# Designing a nanobody against a bacteriocin immunity protein

Target, a bacteriocin immunity protein from Lactobacillus: MLFHKKKLSKENERFKALLDEVLADPAVGRIPALGNLLRMAAKRIAMNEPVAGVAANLTVNIRANYPQSQLPKSVKDLQAELTKYEN

Starting nanobody (both chains are numbered sequentially): QVQLQESGGGLVQPGGSLRLSCAASGDISSIRAMGWYRQSPGKQRELVATITVYGGTIHVYSVKGRFTISRENAKNAWYLQMNSLKPEDTGVYYCHARNFYLPESWGQGTQVTVSS

This is the structural model for those sequences.
């Protein structure tokens, strides 16, 4: 099956790279549900969904499901970046 | 700013190996991830591999198992070990840095040619 490559906005490309970097962290791999949440976000970004909406969804879902002490440093750095996309 | 300088490209036969080097200078403490991209004639620049400050690596499917990205912390240098080279790997290879609070940086590129 062939997929036509879709051009992403520069904002989506930057955010996708950030998500892919966090997903590459072995510590995230040891928390499967967190990895799944991030992969779904990356898929939405790859489909050119607006970053602000995807970032807001991630913020709510991470906060609702994970205490700060449980989060890998890569995800804590992501959370700081998410605030920039939310305003 | 981060300045990047690639080296190690050249002409090699199919099945051969090359090791690309990227030396970083300037505001290197700001680097979040280092990547190698390549561009074949008439095509868009594409990601080959990335290594992050968290220790994760990403290799695209076409090079997985053949190419390995690595970092030498003491020298502020990053490497791409390319084994089992194929003619389709021919292109200009660029070192790339993504930074926390600074614009991304690109090297000037090094030519890799795989030809019988």

All structures and binding changes described here are computed predictions, not laboratory measurements.

## 1. I28V

What happens when binder I28, a CDR1 residue with no lasting target contact, shrinks to valine?

Predicted affinity rises. V28 makes no lasting contact either, so the contacts do not explain the gain. The swap is carried forward.

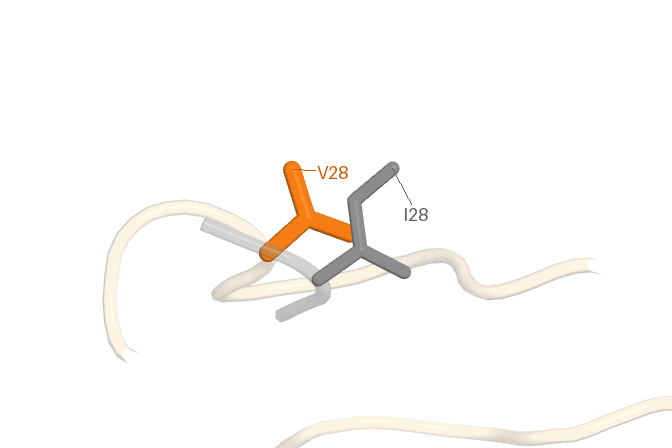
I28V, with the old side chain gray and the new one orange; target residues, blue in other close-ups, are too distant to draw. Throughout, dashed lines are the polar contacts of just the one model drawn; the text counts only contacts that most of the models share.

## 2. P103G

Binder P103, in CDR3, also has no stable target contact. What does glycine do here?

Predicted affinity rises again, and the swap is kept. G103 does not engage the target, but the binder's Y101 backbone gains a hydrogen bond to target E81. Binder L102 now meets target L18 and binder I58 meets target E21, while binder R98 leaves target A17. Removing the rigid proline probably lets the loop settle against the helices.

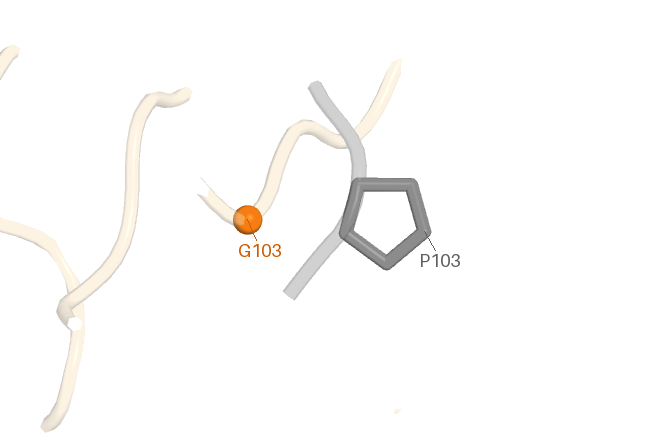
P103G, with no target residue near enough to show.

## 3. L102N

In CDR3, binder L102 rests against target L18, and its backbone hydrogen-bonds to target E81. How does polar asparagine compare?

Predicted affinity holds about level, so L102 stays. N102 hydrogen-bonds to target Y85 instead, and binder R32 gains a salt bridge to target E81. These polar links may offset the lost contacts.

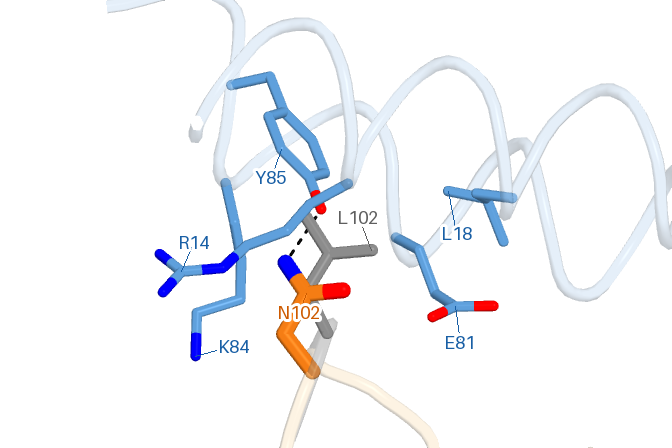
L102N beside target R14, L18, E81, K84 and Y85.

## 4. N99D

What if binder N99, a CDR3 residue that grazes target E81, becomes aspartate?

This variant's predicted affinity falls, and it is set aside. D99 has no persistent contact, and the backbones of binder Y101 and L102 lose their hydrogen bonds to target E81. Repulsion between the two acids may shift the loop.

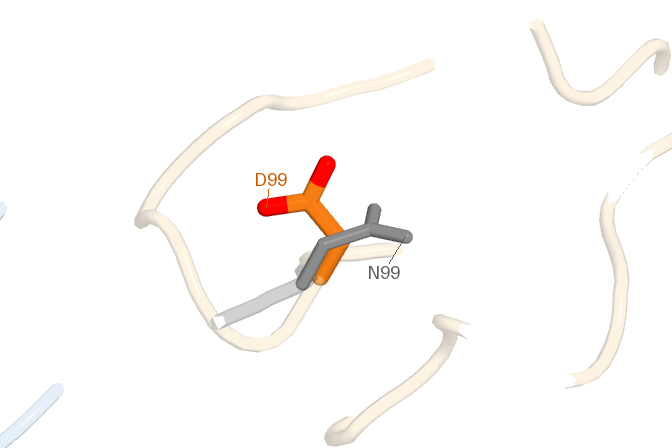
N99D, with no target residue within drawing range.

## 5. G55D

Binder G55, in CDR2, brushes target P26. How does aspartate fare in its place?

Predicted affinity falls, so glycine remains. D55 finds no regular partner. The loop may need glycine's backbone freedom, and a negative charge may be unwelcome near target D25.

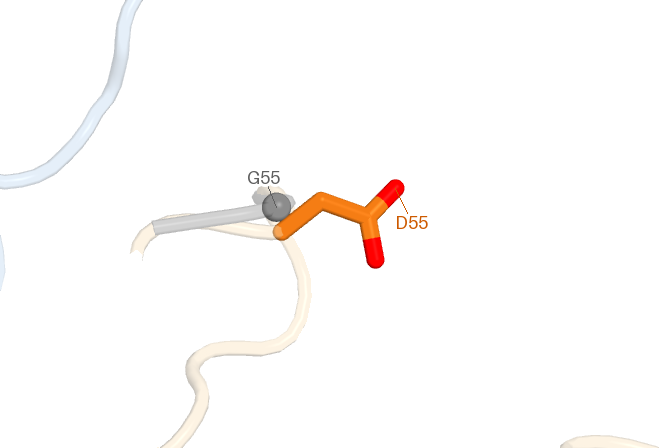
G55D, with no target residue close enough to appear.

## 6. Y54F

In CDR2, binder Y54 lies against target D25, K73, S74 and D77, and hydrogen-bonds to D77. What follows a swap to phenylalanine?

Predicted affinity falls sharply, and the swap is dropped. The variant cannot be placed reliably on the target, so its contacts are unknown. Phenylalanine lacks only tyrosine's hydroxyl, which suggests that the bond to D77 is an important anchor.

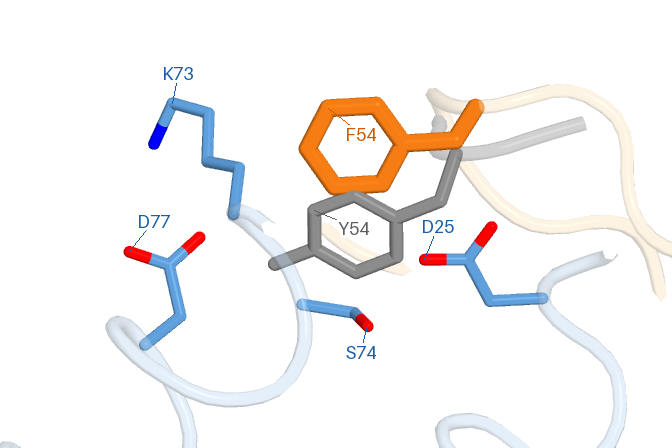
Y54F overlaid on the earlier design's pose, with target D25, K73, S74 and D77.

## 7. G55L

What if binder G55, with its light touch on target P26, becomes hydrophobic leucine?

A steep fall in predicted affinity rules the swap out. No dependable binding arrangement emerges. Leucine is uncharged, so limited room or a need for flexibility would explain both this result and G55D better than charge alone.

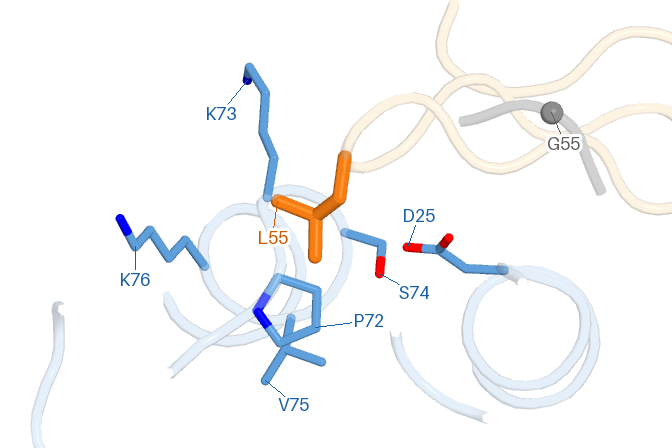
G55L overlaid on the earlier design's pose, with target D25, P72, K73, S74, V75 and K76.

## 8. Y54I

How does isoleucine compare with binder Y54 against target D25, K73, S74 and D77?

Predicted affinity falls far below that of the best design so far, which keeps Y54. The variant's position on the target is uncertain. Branched isoleucine offers neither a flat ring nor a hydroxyl, so it probably sacrifices both fit and hydrogen bonding.

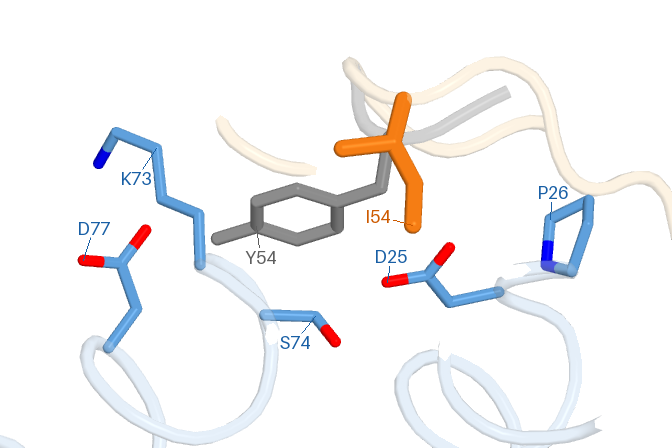
Y54I overlaid on the earlier design's pose, with target D25, P26, K73, S74 and D77.

## 9. A33Y

Binder A33, in CDR1, sits against target E21. What does the much larger tyrosine do there?

Predicted affinity falls heavily, and alanine stays. There is no trustworthy model of the complex. With binder T52, I58 and R98 also gathered around target E21, a ring probably has no room.

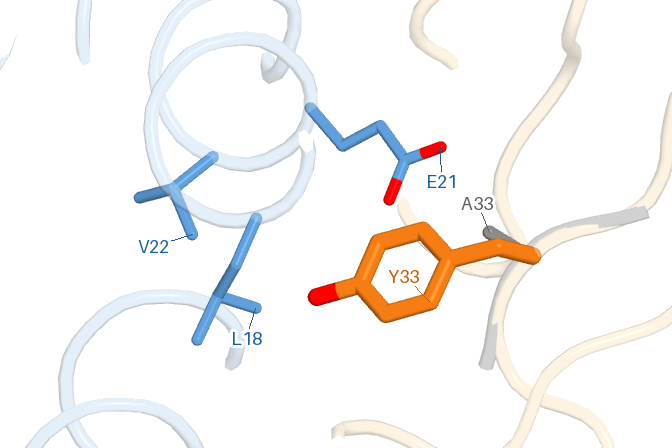
A33Y beside target L18, E21 and V22.

## 10. G56D

Binder G56, in CDR2, skims target A24 and P26. What is the effect of aspartate?

The result is a large fall in predicted affinity, and the swap is discarded. The variant has no clear placement. The added side chain may strain the turn, and its charge could repel target D25.

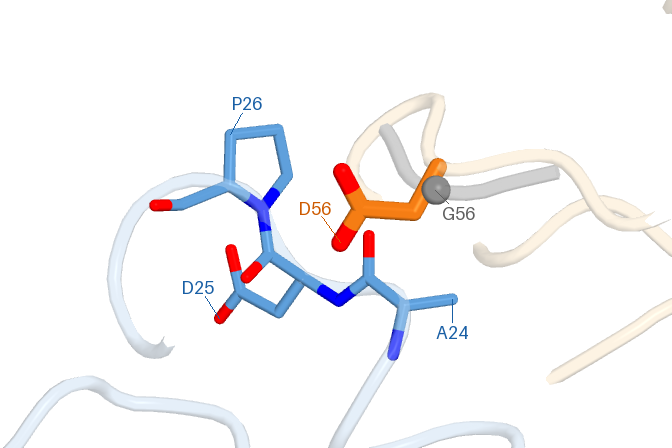
G56D overlaid on the earlier design's pose, with target A24, D25 and P26.

## 11. Y54R

Binder Y54 touches two target acids, D25 and D77, as well as K73 and S74. How does positively charged arginine fare?

Predicted affinity falls steeply, so tyrosine is retained. No convincing bound arrangement appears. Arginine can pair with acids, but its flexible chain probably cannot reproduce tyrosine's fit, and target K73 may repel it.

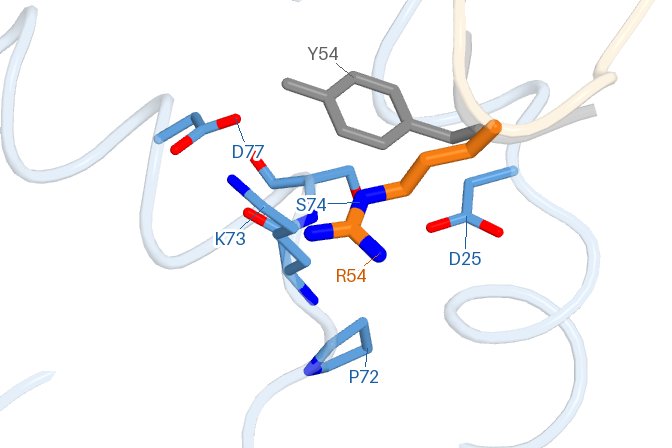
Y54R overlaid on the earlier design's pose, with target D25, P72, K73, S74 and D77.

## 12. G56L

What happens when leucine replaces binder G56, which only just reaches target A24 and P26?

Predicted affinity falls a long way, and G56 stays. The complex is too uncertain to read contacts from. Since acidic and hydrophobic side chains both fare badly, glycine's small size or backbone freedom is probably what counts.

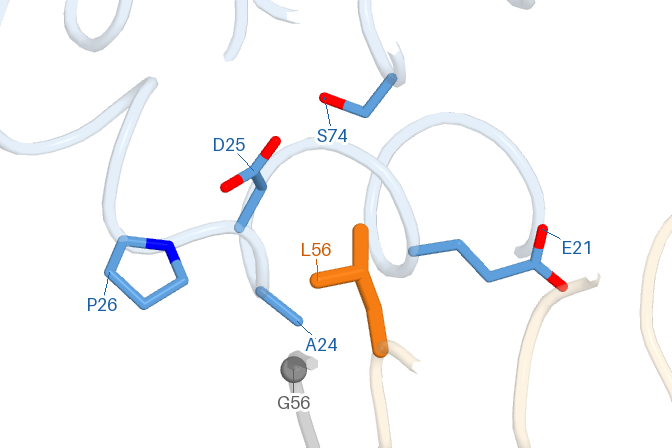
G56L beside target E21, A24, D25, P26 and S74.

## 13. L102R

Binder L102 contacts target L18 and, through its backbone, target E81. What does arginine change?

Predicted affinity is essentially unchanged, and the best design so far keeps leucine. R102 holds no stable contact, but binder R32 gains a salt bridge to target E81, as it does with L102N. That bridge may again compensate.

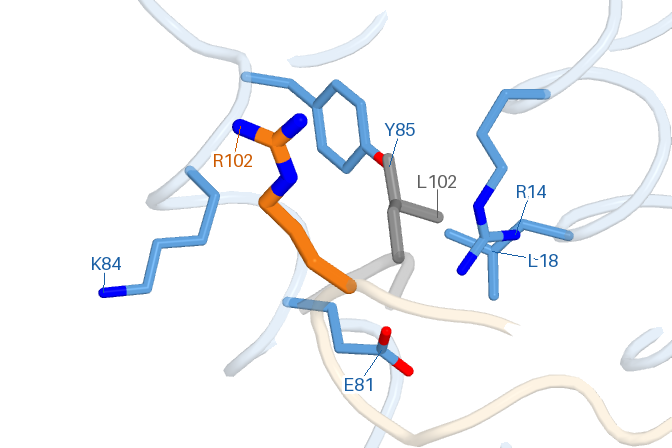
L102R beside target R14, L18, E81, K84 and Y85.

## 14. N99H

What if binder N99, in glancing contact with target E81, becomes histidine?

Predicted affinity rises, and N99H joins I28V and P103G in the best design so far. H99 has no lasting target contact itself. However, binder R32 now lies against target E81 and forms a salt bridge with it, while binder L102 meets target Y85 and gives up its backbone bond to E81. Histidine may reshape the loop without bringing aspartate's negative charge.

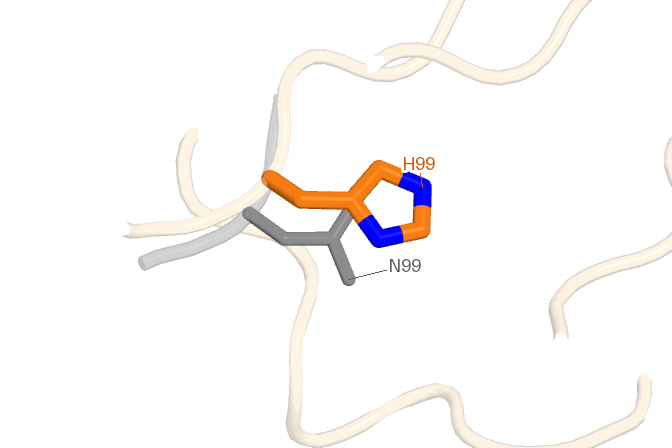
N99H, with no target residue near enough to draw.

## 15. T50R

Binder T50, in CDR2, rests against target E21. What comes of placing arginine beside this acid?

Predicted affinity falls, so threonine remains. R50 keeps the contact and adds a salt bridge to E21. Binder R98 also presses against E21 and binder Y101 reaches target A80, but binder L102 loses target L18. Fitting in a bulky arginine may disturb the interface more than another bridge repays.

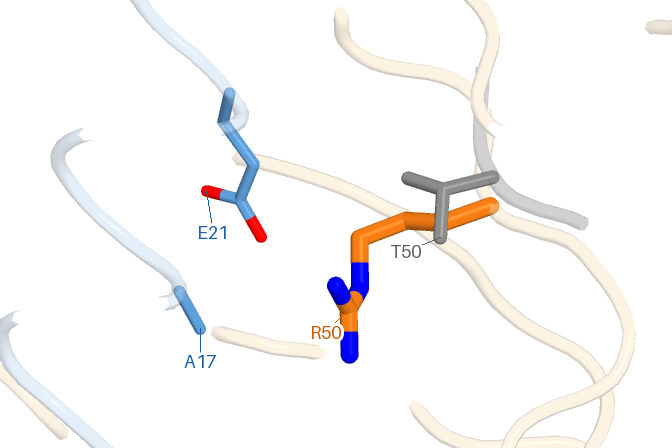
T50R beside target A17 and E21.

## 16. R98N

Binder R98, in CDR3, forms a salt bridge with target E21. How does shorter, neutral asparagine compare?

Predicted affinity falls sharply, and the swap is rejected. N98 hydrogen-bonds to E21, but binder R32, I58 and Y101 lose their close packing with target E81, E21 and K84, respectively. The charged pair seems to hold the wider interface in position.

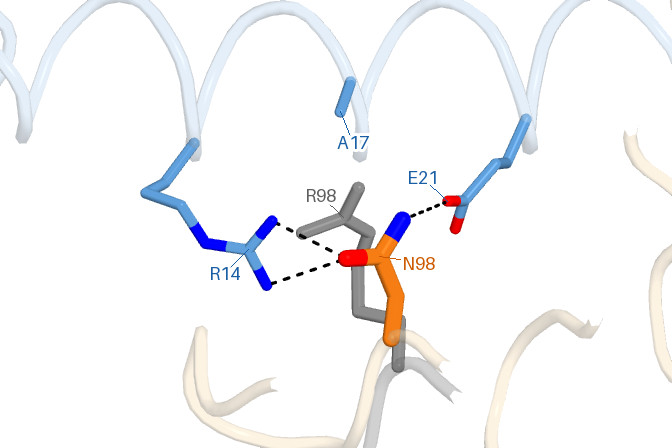
R98N beside target R14, A17 and E21.

## 17. Y54S

Binder Y54 spans target D25, K73, S74 and D77 and hydrogen-bonds to the last. What about serine, which also has a hydroxyl?

Predicted affinity falls by a wide margin, and Y54 stays. The variant has no reliable bound position. Serine is probably too short, and the swaps here together suggest a need for a hydroxyl held out on a ring.

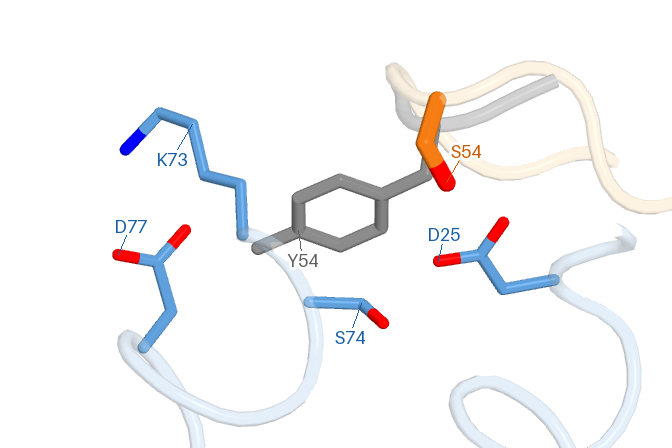
Y54S overlaid on the earlier design's pose, with target D25, K73, S74 and D77.

## 18. G55V

In the best design so far, binder G55 has no consistent target contact. What does valine do here?

It brings a large fall in predicted affinity and is not kept. How the variant would sit is unresolved. As with aspartate and leucine, the side chain may prevent a turn that glycine allows.

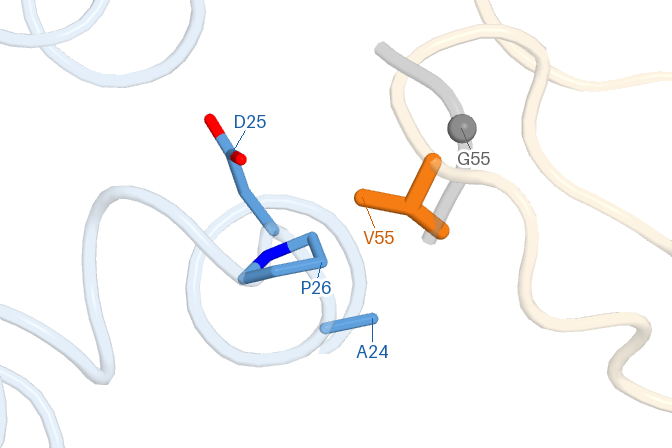
G55V beside target A24, D25 and P26.

## 19. Y101F

In CDR3, binder Y101 lies along target E81 and K84, with a backbone hydrogen bond to E81. What if it becomes phenylalanine?

Predicted affinity stays about the same, and tyrosine is retained. F101 keeps the backbone bond and contacts target A80 and E81. Binder R32 loses its packing with target E81, as does binder L102 with target Y85. Unlike the hydroxyl of binder Y54, this one appears dispensable.

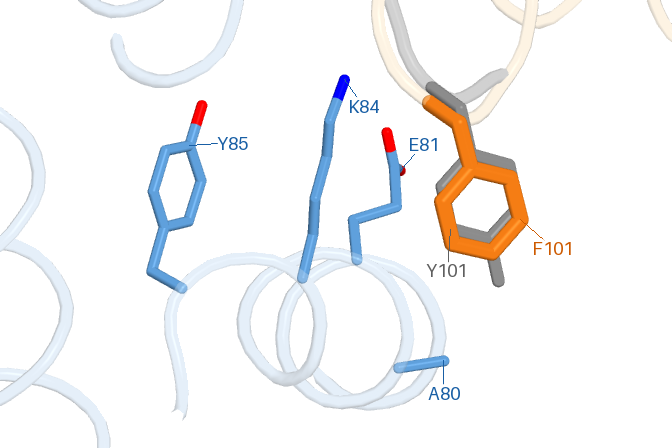
Y101F beside target A80, E81, K84 and Y85.

## The final design

The best design overall carries I28V, P103G and N99H: QVQLQESGGGLVQPGGSLRLSCAASGDVSSIRAMGWYRQSPGKQRELVATITVYGGTIHVYSVKGRFTISRENAKNAWYLQMNSLKPEDTGVYYCHARHFYLGESWGQGTQVTVSS

Its predicted affinity is far above that of the starting nanobody, and its interface is modelled with confidence. None of the swapped residues holds a lasting target contact, so their benefit is probably indirect.

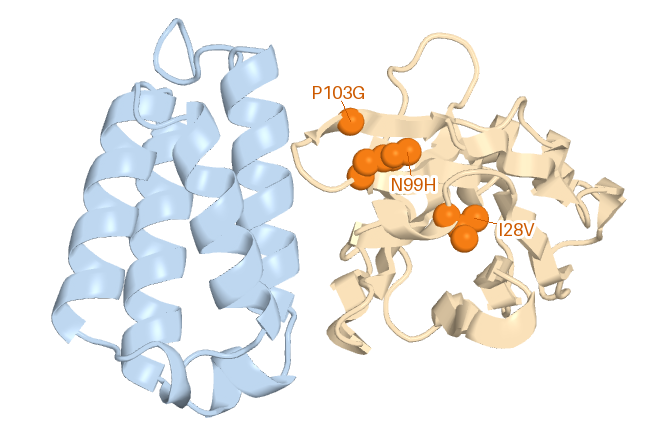
The final complex, with the target pale blue, the binder pale orange and the side chains that differ from the start as orange spheres.

## What this target wants from a binder

The predictions favor a binder that engages the acids on the target's helices. Binder position 98 needs a long, positive side chain for target E21, and position 54 needs tyrosine to fit against target D25, K73 and S74 and hydrogen-bond to D77. Target E81 takes a backbone hydrogen bond from binder Y101 and a salt bridge from binder R32, though no swap tests R32 directly.

Around target E21, the predictions favor keeping binder A33 and T50 compact, alongside the untested T52 and I58. CDR3 allows more choice. Position 101 accepts tyrosine or phenylalanine, and L102, which lies against target R14, L18 and Y85, tolerates asparagine or arginine in the earlier N99 design. Away from direct contact, the binder does better with V28, H99 and G103.

The predictions argue against replacing binder Y54, neutralizing R98, adding bulk at 33 or 50, putting an acid at 99, or giving side chains to G55 and G56, however little those glycines touch the target.